The target is a TetR family transcriptional regulator C-terminal domain-containing protein from Bacillales.

Target sequence: SVADKNAQVIAMLESPGSVKQSVRQIFQESLNVLKDPERSKACYIINSAIEQIPRDPEVAEYFDKQTKQLETAFYKALVRAQSQGELKKGLHDLSAVARFLNQTRLSLTFQAKLTGDFDALQDLIDVSLSILD

Starting antibody Fv, with heavy and light chains each numbered sequentially: VH: EVQLVESGGGLVQPGGSLRLSCAASGFTSKDYSDNWVRQAPGKGLEWVGFIEHILGSETTEYSTSVKGRFTISRDNSKNTLYLQMNSLRAEDTAVYYCARLDWEILSIFWGQGTLVTVSS VL: DIQMTQSPSSLSASVGDRVTITCRASSSVAWLHWYQQKPGKAPKLLIYDASLLQSGVPSRFSGSGSGTDYTLTISSLQPEDFATYYCQQETSTSRTFGQGTKLEIK

All structures and binding effects described here are predicted by computation rather than measured in a laboratory.

## Mutant 1

The starting design, the first reference, receives heavy Asp31Glu/Gly56Val and light Asp49Glu. Heavy Asp31 hydrogen-bonds to target Tyr75, heavy Gly56 grazes target Lys68, and light Asp49 forms a salt bridge with target Arg80.

The mutant is predicted to bind less tightly than the reference. Heavy Glu31 loses the hydrogen bond, and heavy Val56 makes no steady contact. Light Glu49 gains a hydrogen bond to target Ser83 but loses the salt bridge. The longer glutamates may misplace their carboxylates.

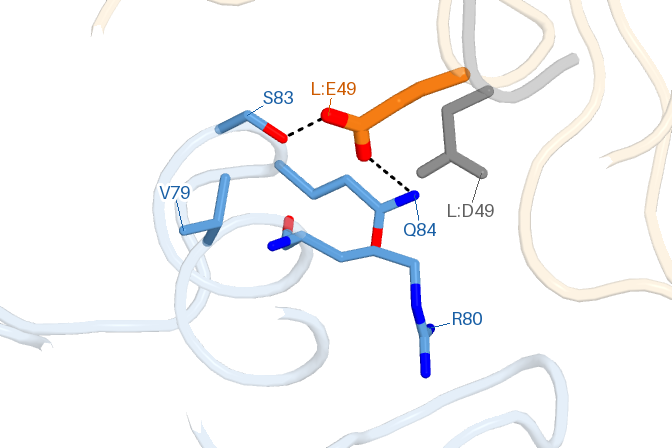
Light Asp49Glu near target Arg80, Ser83 and Gln84, with the old side chain gray, the new one orange and target residues blue. In every panel, a dashed line is a polar contact in that particular model; the text follows the consensus of the predictions, so the two can differ.

## Mutant 2

Heavy Leu55Trp is paired with light Ser92Tyr. The leucine rests against target Glu71, Tyr75 and Ser95, while the serine hydrogen-bonds to target Glu14 through both backbone and side chain.

The predicted grip loosens sharply. No reliable binding pose emerges, though either aromatic ring may be too bulky for its site.

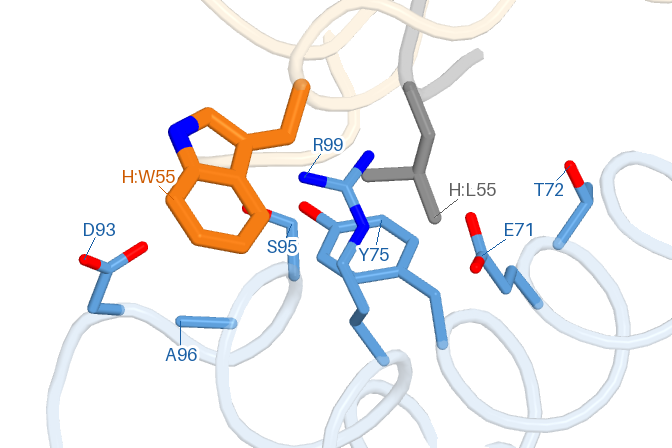
Heavy Leu55Trp near target Glu71, Tyr75, Ser95 and Arg99.

## Mutant 3

Heavy Asp31Glu and light Ser92Arg replace hydrogen-bond partners of target Tyr75 and Glu14, respectively.

Computed affinity moves far downward, and the complex cannot be modelled with confidence. Arginine complements the charge of target Glu14 but may be too long to reproduce serine's bonds.

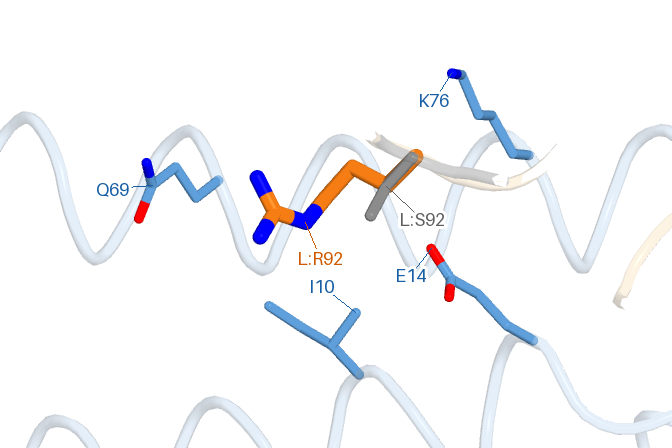
Light Ser92Arg near target Ile10, Glu14 and Lys76.

## Mutant 4

Heavy Ser57Trp accompanies light Ala30Ser/Leu52Lys. Heavy Ser57 touches target Lys68, light Ala30 contacts target Glu14 and Arg80, and light Leu52 lies against target Ser83 and Gln84.

This mutant is predicted to bind more tightly and becomes the reference. Heavy Trp57 still touches target Lys68, while light Ser30 and Lys52 add hydrogen bonds to the target backbone at Glu14 and Ser83, respectively. These bonds plausibly help, although no replacement is tested alone.

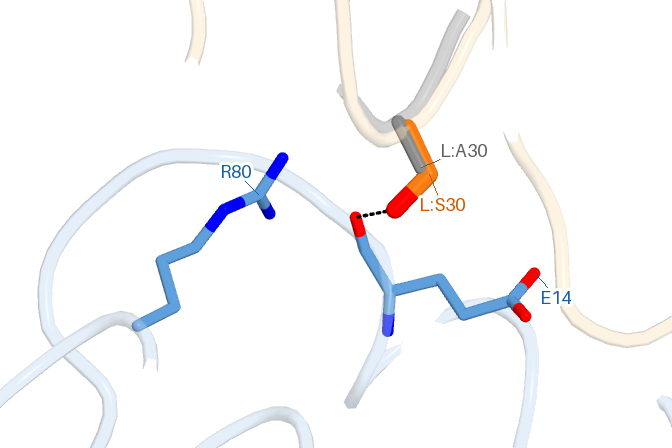
Light Ala30Ser beside target Glu14 and Arg80.

## Mutant 5

The replacements are heavy Glu52Asn and light Ser30Tyr. The glutamate forms a salt bridge with target Lys76, and the serine bonds to target Glu14 and Arg80.

The modelled grip loosens greatly, leaving no dependable pose. Asparagine lacks the charge for a salt bridge, and tyrosine may crowd a site that accommodates alanine or serine.

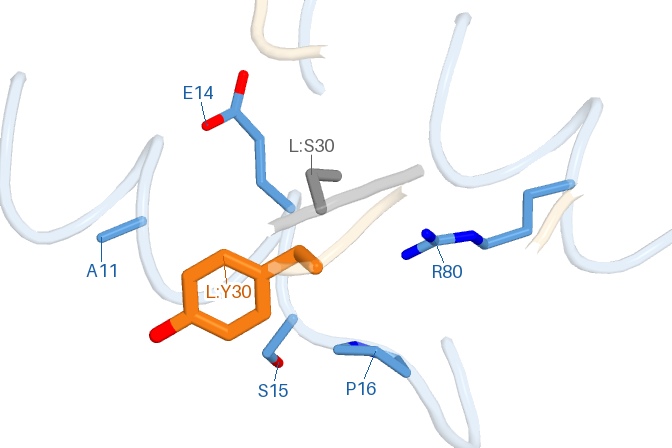
Light Ser30Tyr, overlaid on the reference pose, near target Glu14, Pro16 and Arg80.

## Mutant 6

Heavy Leu55Val joins light Trp31Phe/Thr91Trp. Heavy Leu55 contacts target Glu71, Tyr75 and Ser95, light Trp31 lies against target Arg80, and light Thr91 grazes target Glu14.

Predicted affinity falls steeply. All the new side chains touch the target, but light Asp49 loses its salt bridge, and light Ser30 and Ser92 lose their backbone hydrogen bonds to target Arg80 and Glu14, respectively. The altered packing probably disturbs this polar network.

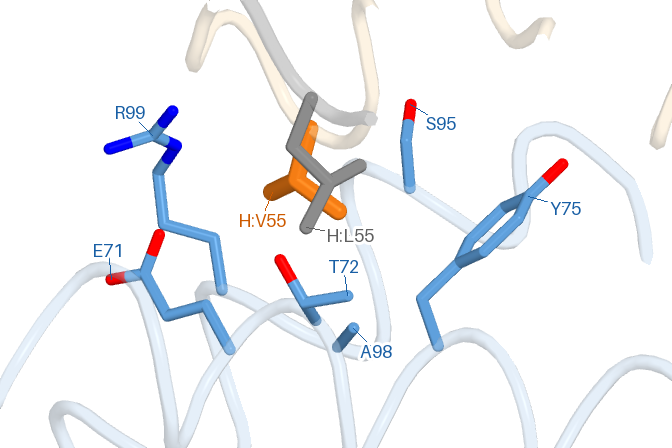
Heavy Leu55Val near target Glu71, Tyr75, Ser95 and Arg99.

## Mutant 7

Heavy Asp31Trp/Trp57Asp replaces an aspartate hydrogen-bonded to target Tyr75 and a tryptophan resting on target Lys68.

The mutant is expected to bind more tightly and becomes the reference. Heavy Trp31 packs against target Tyr75 and Ser95. Heavy Asp57 contacts target Lys68 and Gln69 and hydrogen-bonds to target Thr72. The heavy Ile54 backbone and heavy Thr59 gain hydrogen bonds to target Thr72 and Gln69, respectively, while heavy Trp103 leaves target Val79. Broader aromatic packing and a more closely seated CDR-H2 loop may both contribute.

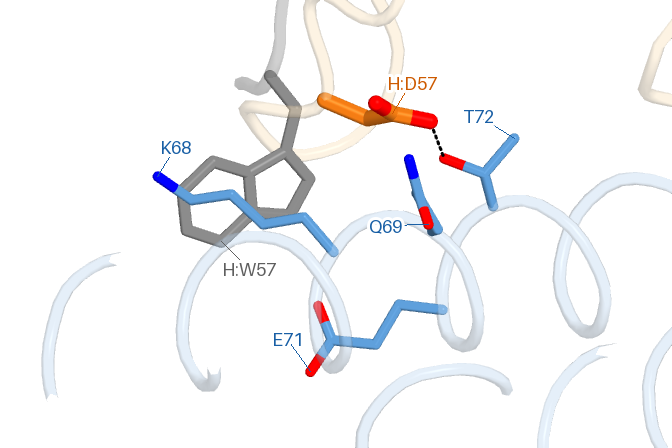
Heavy Trp57Asp beside target Lys68, Gln69 and Thr72.

## Mutant 8

Heavy Leu106Met and light Trp31Asp change residues that lie against target Val79 and Arg80, respectively.

The predicted grip weakens markedly, and the pose is uncertain. Target Arg80 may need tryptophan's broad face more than another negative charge, though the methionine could also be responsible.

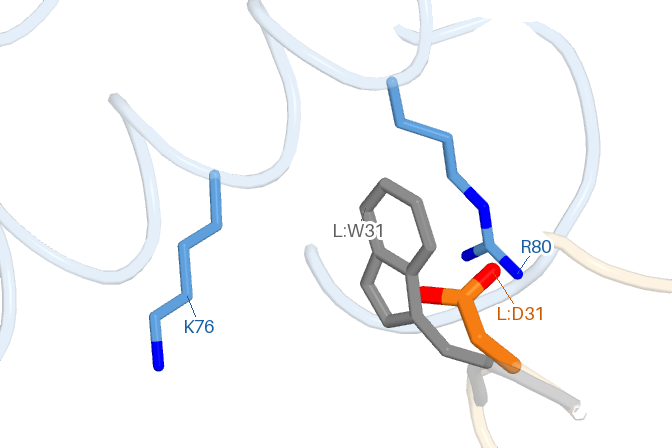
Light Trp31Asp, overlaid on the reference pose, near target Lys76 and Arg80.

## Mutant 9

Heavy Ser33Thr/Glu52Leu alters the surroundings of target Lys76, which the serine brushes and the glutamate holds in a salt bridge.

Computed affinity drops far below the reference, with no convincing pose. As in mutant 5, removing the lysine's charge partner is a likely cause.

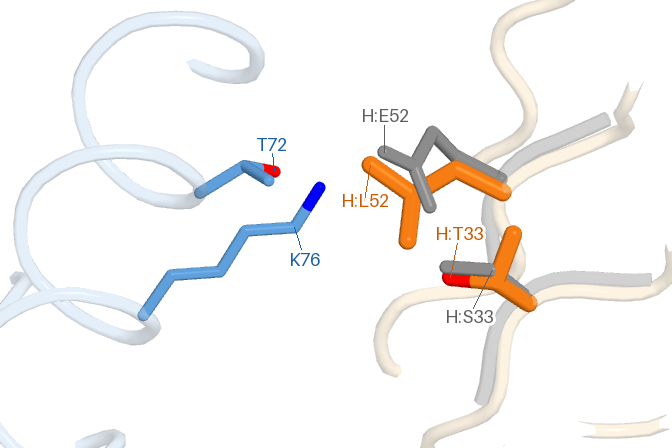
Heavy Ser33Thr/Glu52Leu, overlaid on the reference pose, near target Thr72 and Lys76.

## Mutant 10

Heavy Asp57Ser/Glu104Pro comes with light Ser30Ala. Heavy Asp57 bonds to target Thr72, heavy Glu104 scarcely reaches target Tyr75, and light Ser30 bonds to target Glu14 and Arg80.

The mutant is predicted to bind far less tightly and cannot be placed reliably. Both reversions restore residues that the starting design tolerates, so suspicion falls partly on proline, which may distort CDR-H3.

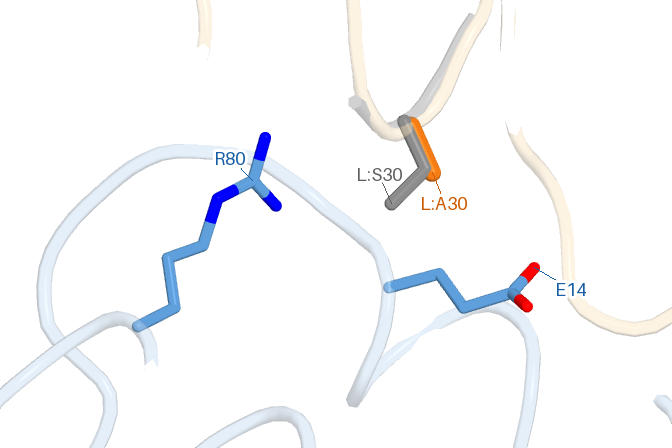
Light Ser30Ala, overlaid on the reference pose, near target Glu14 and Arg80.

## Mutant 11

Heavy Leu55Tyr/Asp57Pro is combined with light Thr91Gln. The leucine touches target Glu71 and Ser95, the aspartate contacts target Lys68, Gln69 and Thr72, and the threonine skims target Glu14.

The modelled grip loosens. Heavy Tyr55 packs more widely and hydrogen-bonds to the target Ser95 backbone, while light Gln91 remains peripheral. Heavy Pro57, however, touches only target Lys68, and heavy Ile54 and Thr59 lose their hydrogen bonds. These losses appear to outweigh the added packing.

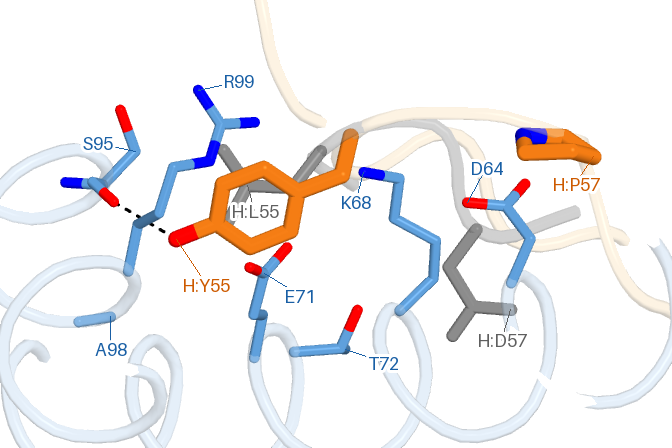
Heavy Leu55Tyr/Asp57Pro near target Lys68, Glu71, Thr72 and Ser95.

## Mutant 12

Heavy Glu104Leu accompanies light Tyr48Met/Ser92Thr. Heavy Glu104 and the framework residue light Tyr48 make marginal contact with target Tyr75 and Ser83, respectively, while light Ser92 bonds to target Glu14.

Predicted affinity moves sharply downward, and no trustworthy pose remains. Threonine's extra methyl group might hinder bonding to target Glu14, but the three effects cannot be separated.

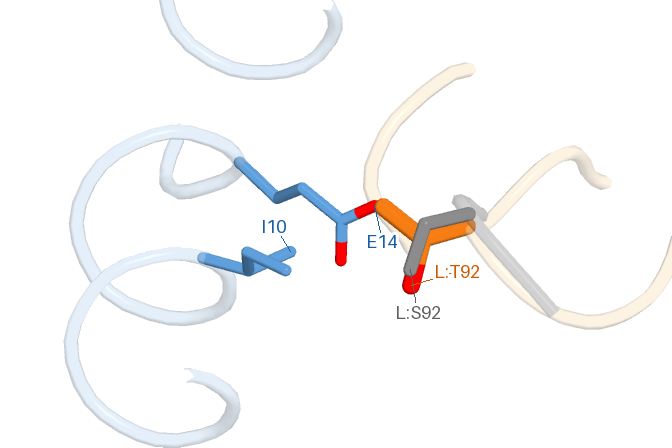
Light Ser92Thr, overlaid on the reference pose, near target Ile10 and Glu14.

## Mutant 13

Heavy Glu52Asp/Gly56Asp replaces the salt-bridge partner of target Lys76 and a glycine that grazes target Lys68.

The mutant is expected to bind much less tightly, and its pose is unresolved. Aspartate may be too short to reach target Lys76, or the loop may depend on glycine's backbone freedom.

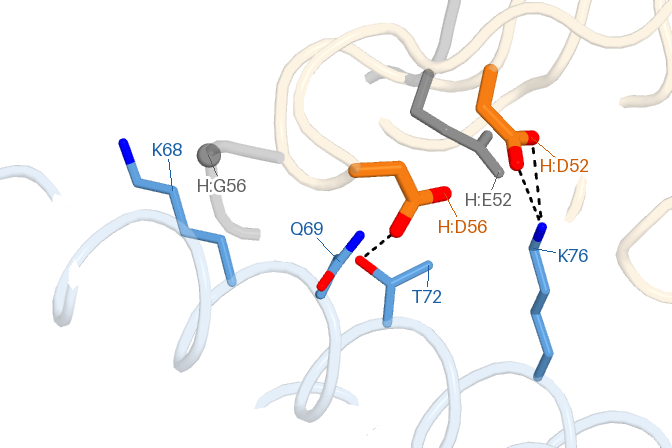
Heavy Glu52Asp/Gly56Asp near target Lys68, Thr72 and Lys76.

## Mutant 14

Heavy Glu104Ile and light Tyr48Ser change residues in slight contact with target Tyr75 and Ser83, respectively.

The computed grip loosens greatly, with no credible pose. Direct contacts do not explain this. Mutant 12 also changes both positions, suggesting that one or both support the binding loops.

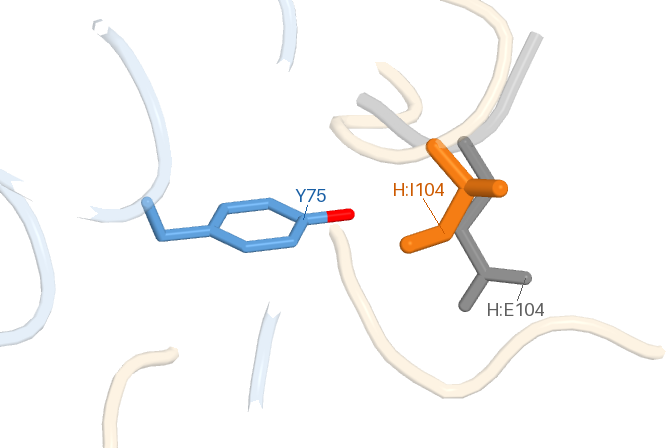
Heavy Glu104Ile, overlaid on the reference pose, near target Tyr75.

## Mutant 15

Heavy Leu55Met/Thr59Gly joins light Ser30Phe. The leucine contacts target Glu71 and Ser95, the threonine hydrogen-bonds to target Gln69, and the serine bonds to target Glu14 and Arg80.

Predicted affinity falls a long way, and the binder has no well-defined placement. Losing both hydroxyl groups may matter, as may crowding by a ring at light position 30, as suspected in mutant 5.

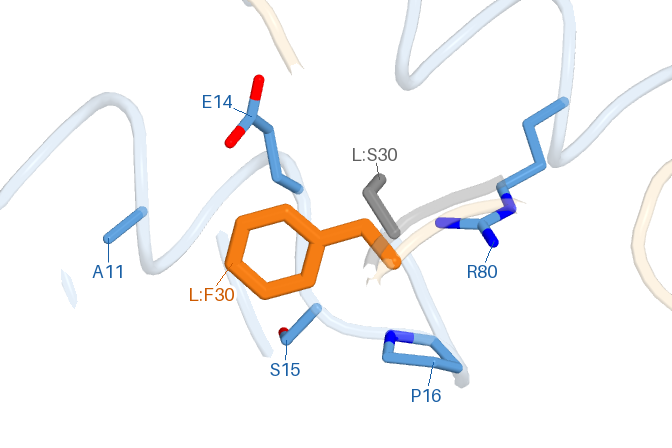
Light Ser30Phe, overlaid on the reference pose, near target Glu14, Pro16 and Arg80.

## Mutant 16

In heavy Gly56Leu/Asp57Asn/Leu106Ala, the original glycine brushes target Lys68, the aspartate bonds to target Thr72, and the leucine rests on target Val79.

The mutant is predicted to bind far less tightly than the reference, and no reliable contacts can be assigned. Loop strain, lost negative charge near target Lys68 and reduced hydrophobic packing are all plausible causes.

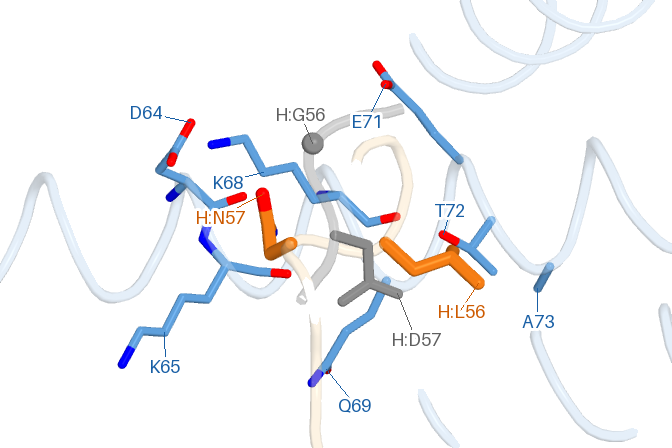
Heavy Gly56Leu/Asp57Asn near target Lys68, Gln69 and Thr72.

## Final design

Mutant 7 is the best overall and is predicted to bind far more tightly than the starting design. Relative to the start, it carries heavy Asp31Trp/Ser57Asp and light Ala30Ser/Leu52Lys.

Final sequence: VH: EVQLVESGGGLVQPGGSLRLSCAASGFTSKWYSDNWVRQAPGKGLEWVGFIEHILGDETTEYSTSVKGRFTISRDNSKNTLYLQMNSLRAEDTAVYYCARLDWEILSIFWGQGTLVTVSS VL: DIQMTQSPSSLSASVGDRVTITCRASSSVSWLHWYQQKPGKAPKLLIYDASKLQSGVPSRFSGSGSGTDYTLTISSLQPEDFATYYCQQETSTSRTFGQGTKLEIK

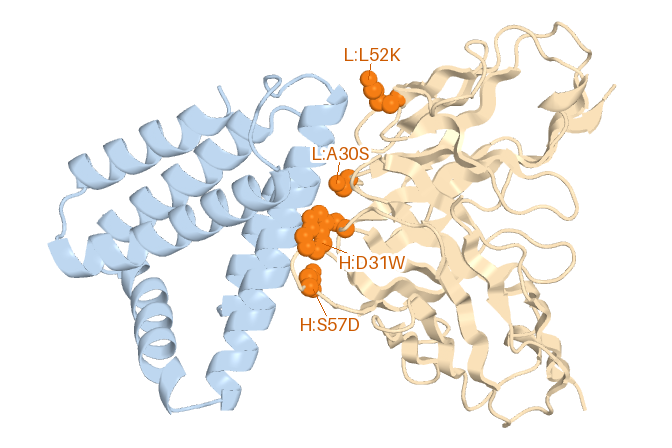
The final complex, with the target pale blue, the binder pale orange and side chains that differ from the start as orange spheres.

Because every mutant combines replacements, preferences at single positions are inferences. On the heavy chain, the predictions favor Glu52 paired with target Lys76, a broad aromatic at position 31 against target Tyr75, and short polar side chains, Asp57 and Thr59, bonding to target Thr72 and Gln69. Heavy Ile54, Leu55, Trp103 and Leu106 supply the surrounding hydrophobic packing.

On the light chain, they favor aromatic Trp31 and acidic Asp49 at target Arg80, small serines at positions 30 and 92 beside target Glu14, and a hydrogen-bond donor such as Lys52 for the target Ser83 backbone.

The predictions disfavor bulk at light positions 30 and 92, neutralizing heavy Glu52, and changing the length of either salt-bridging acid. They also suggest retaining heavy Gly56, heavy Glu104 and light Tyr48 despite their slight contacts, and avoiding extra packing that comes at the expense of the polar networks around target Thr72, Glu14 and Arg80.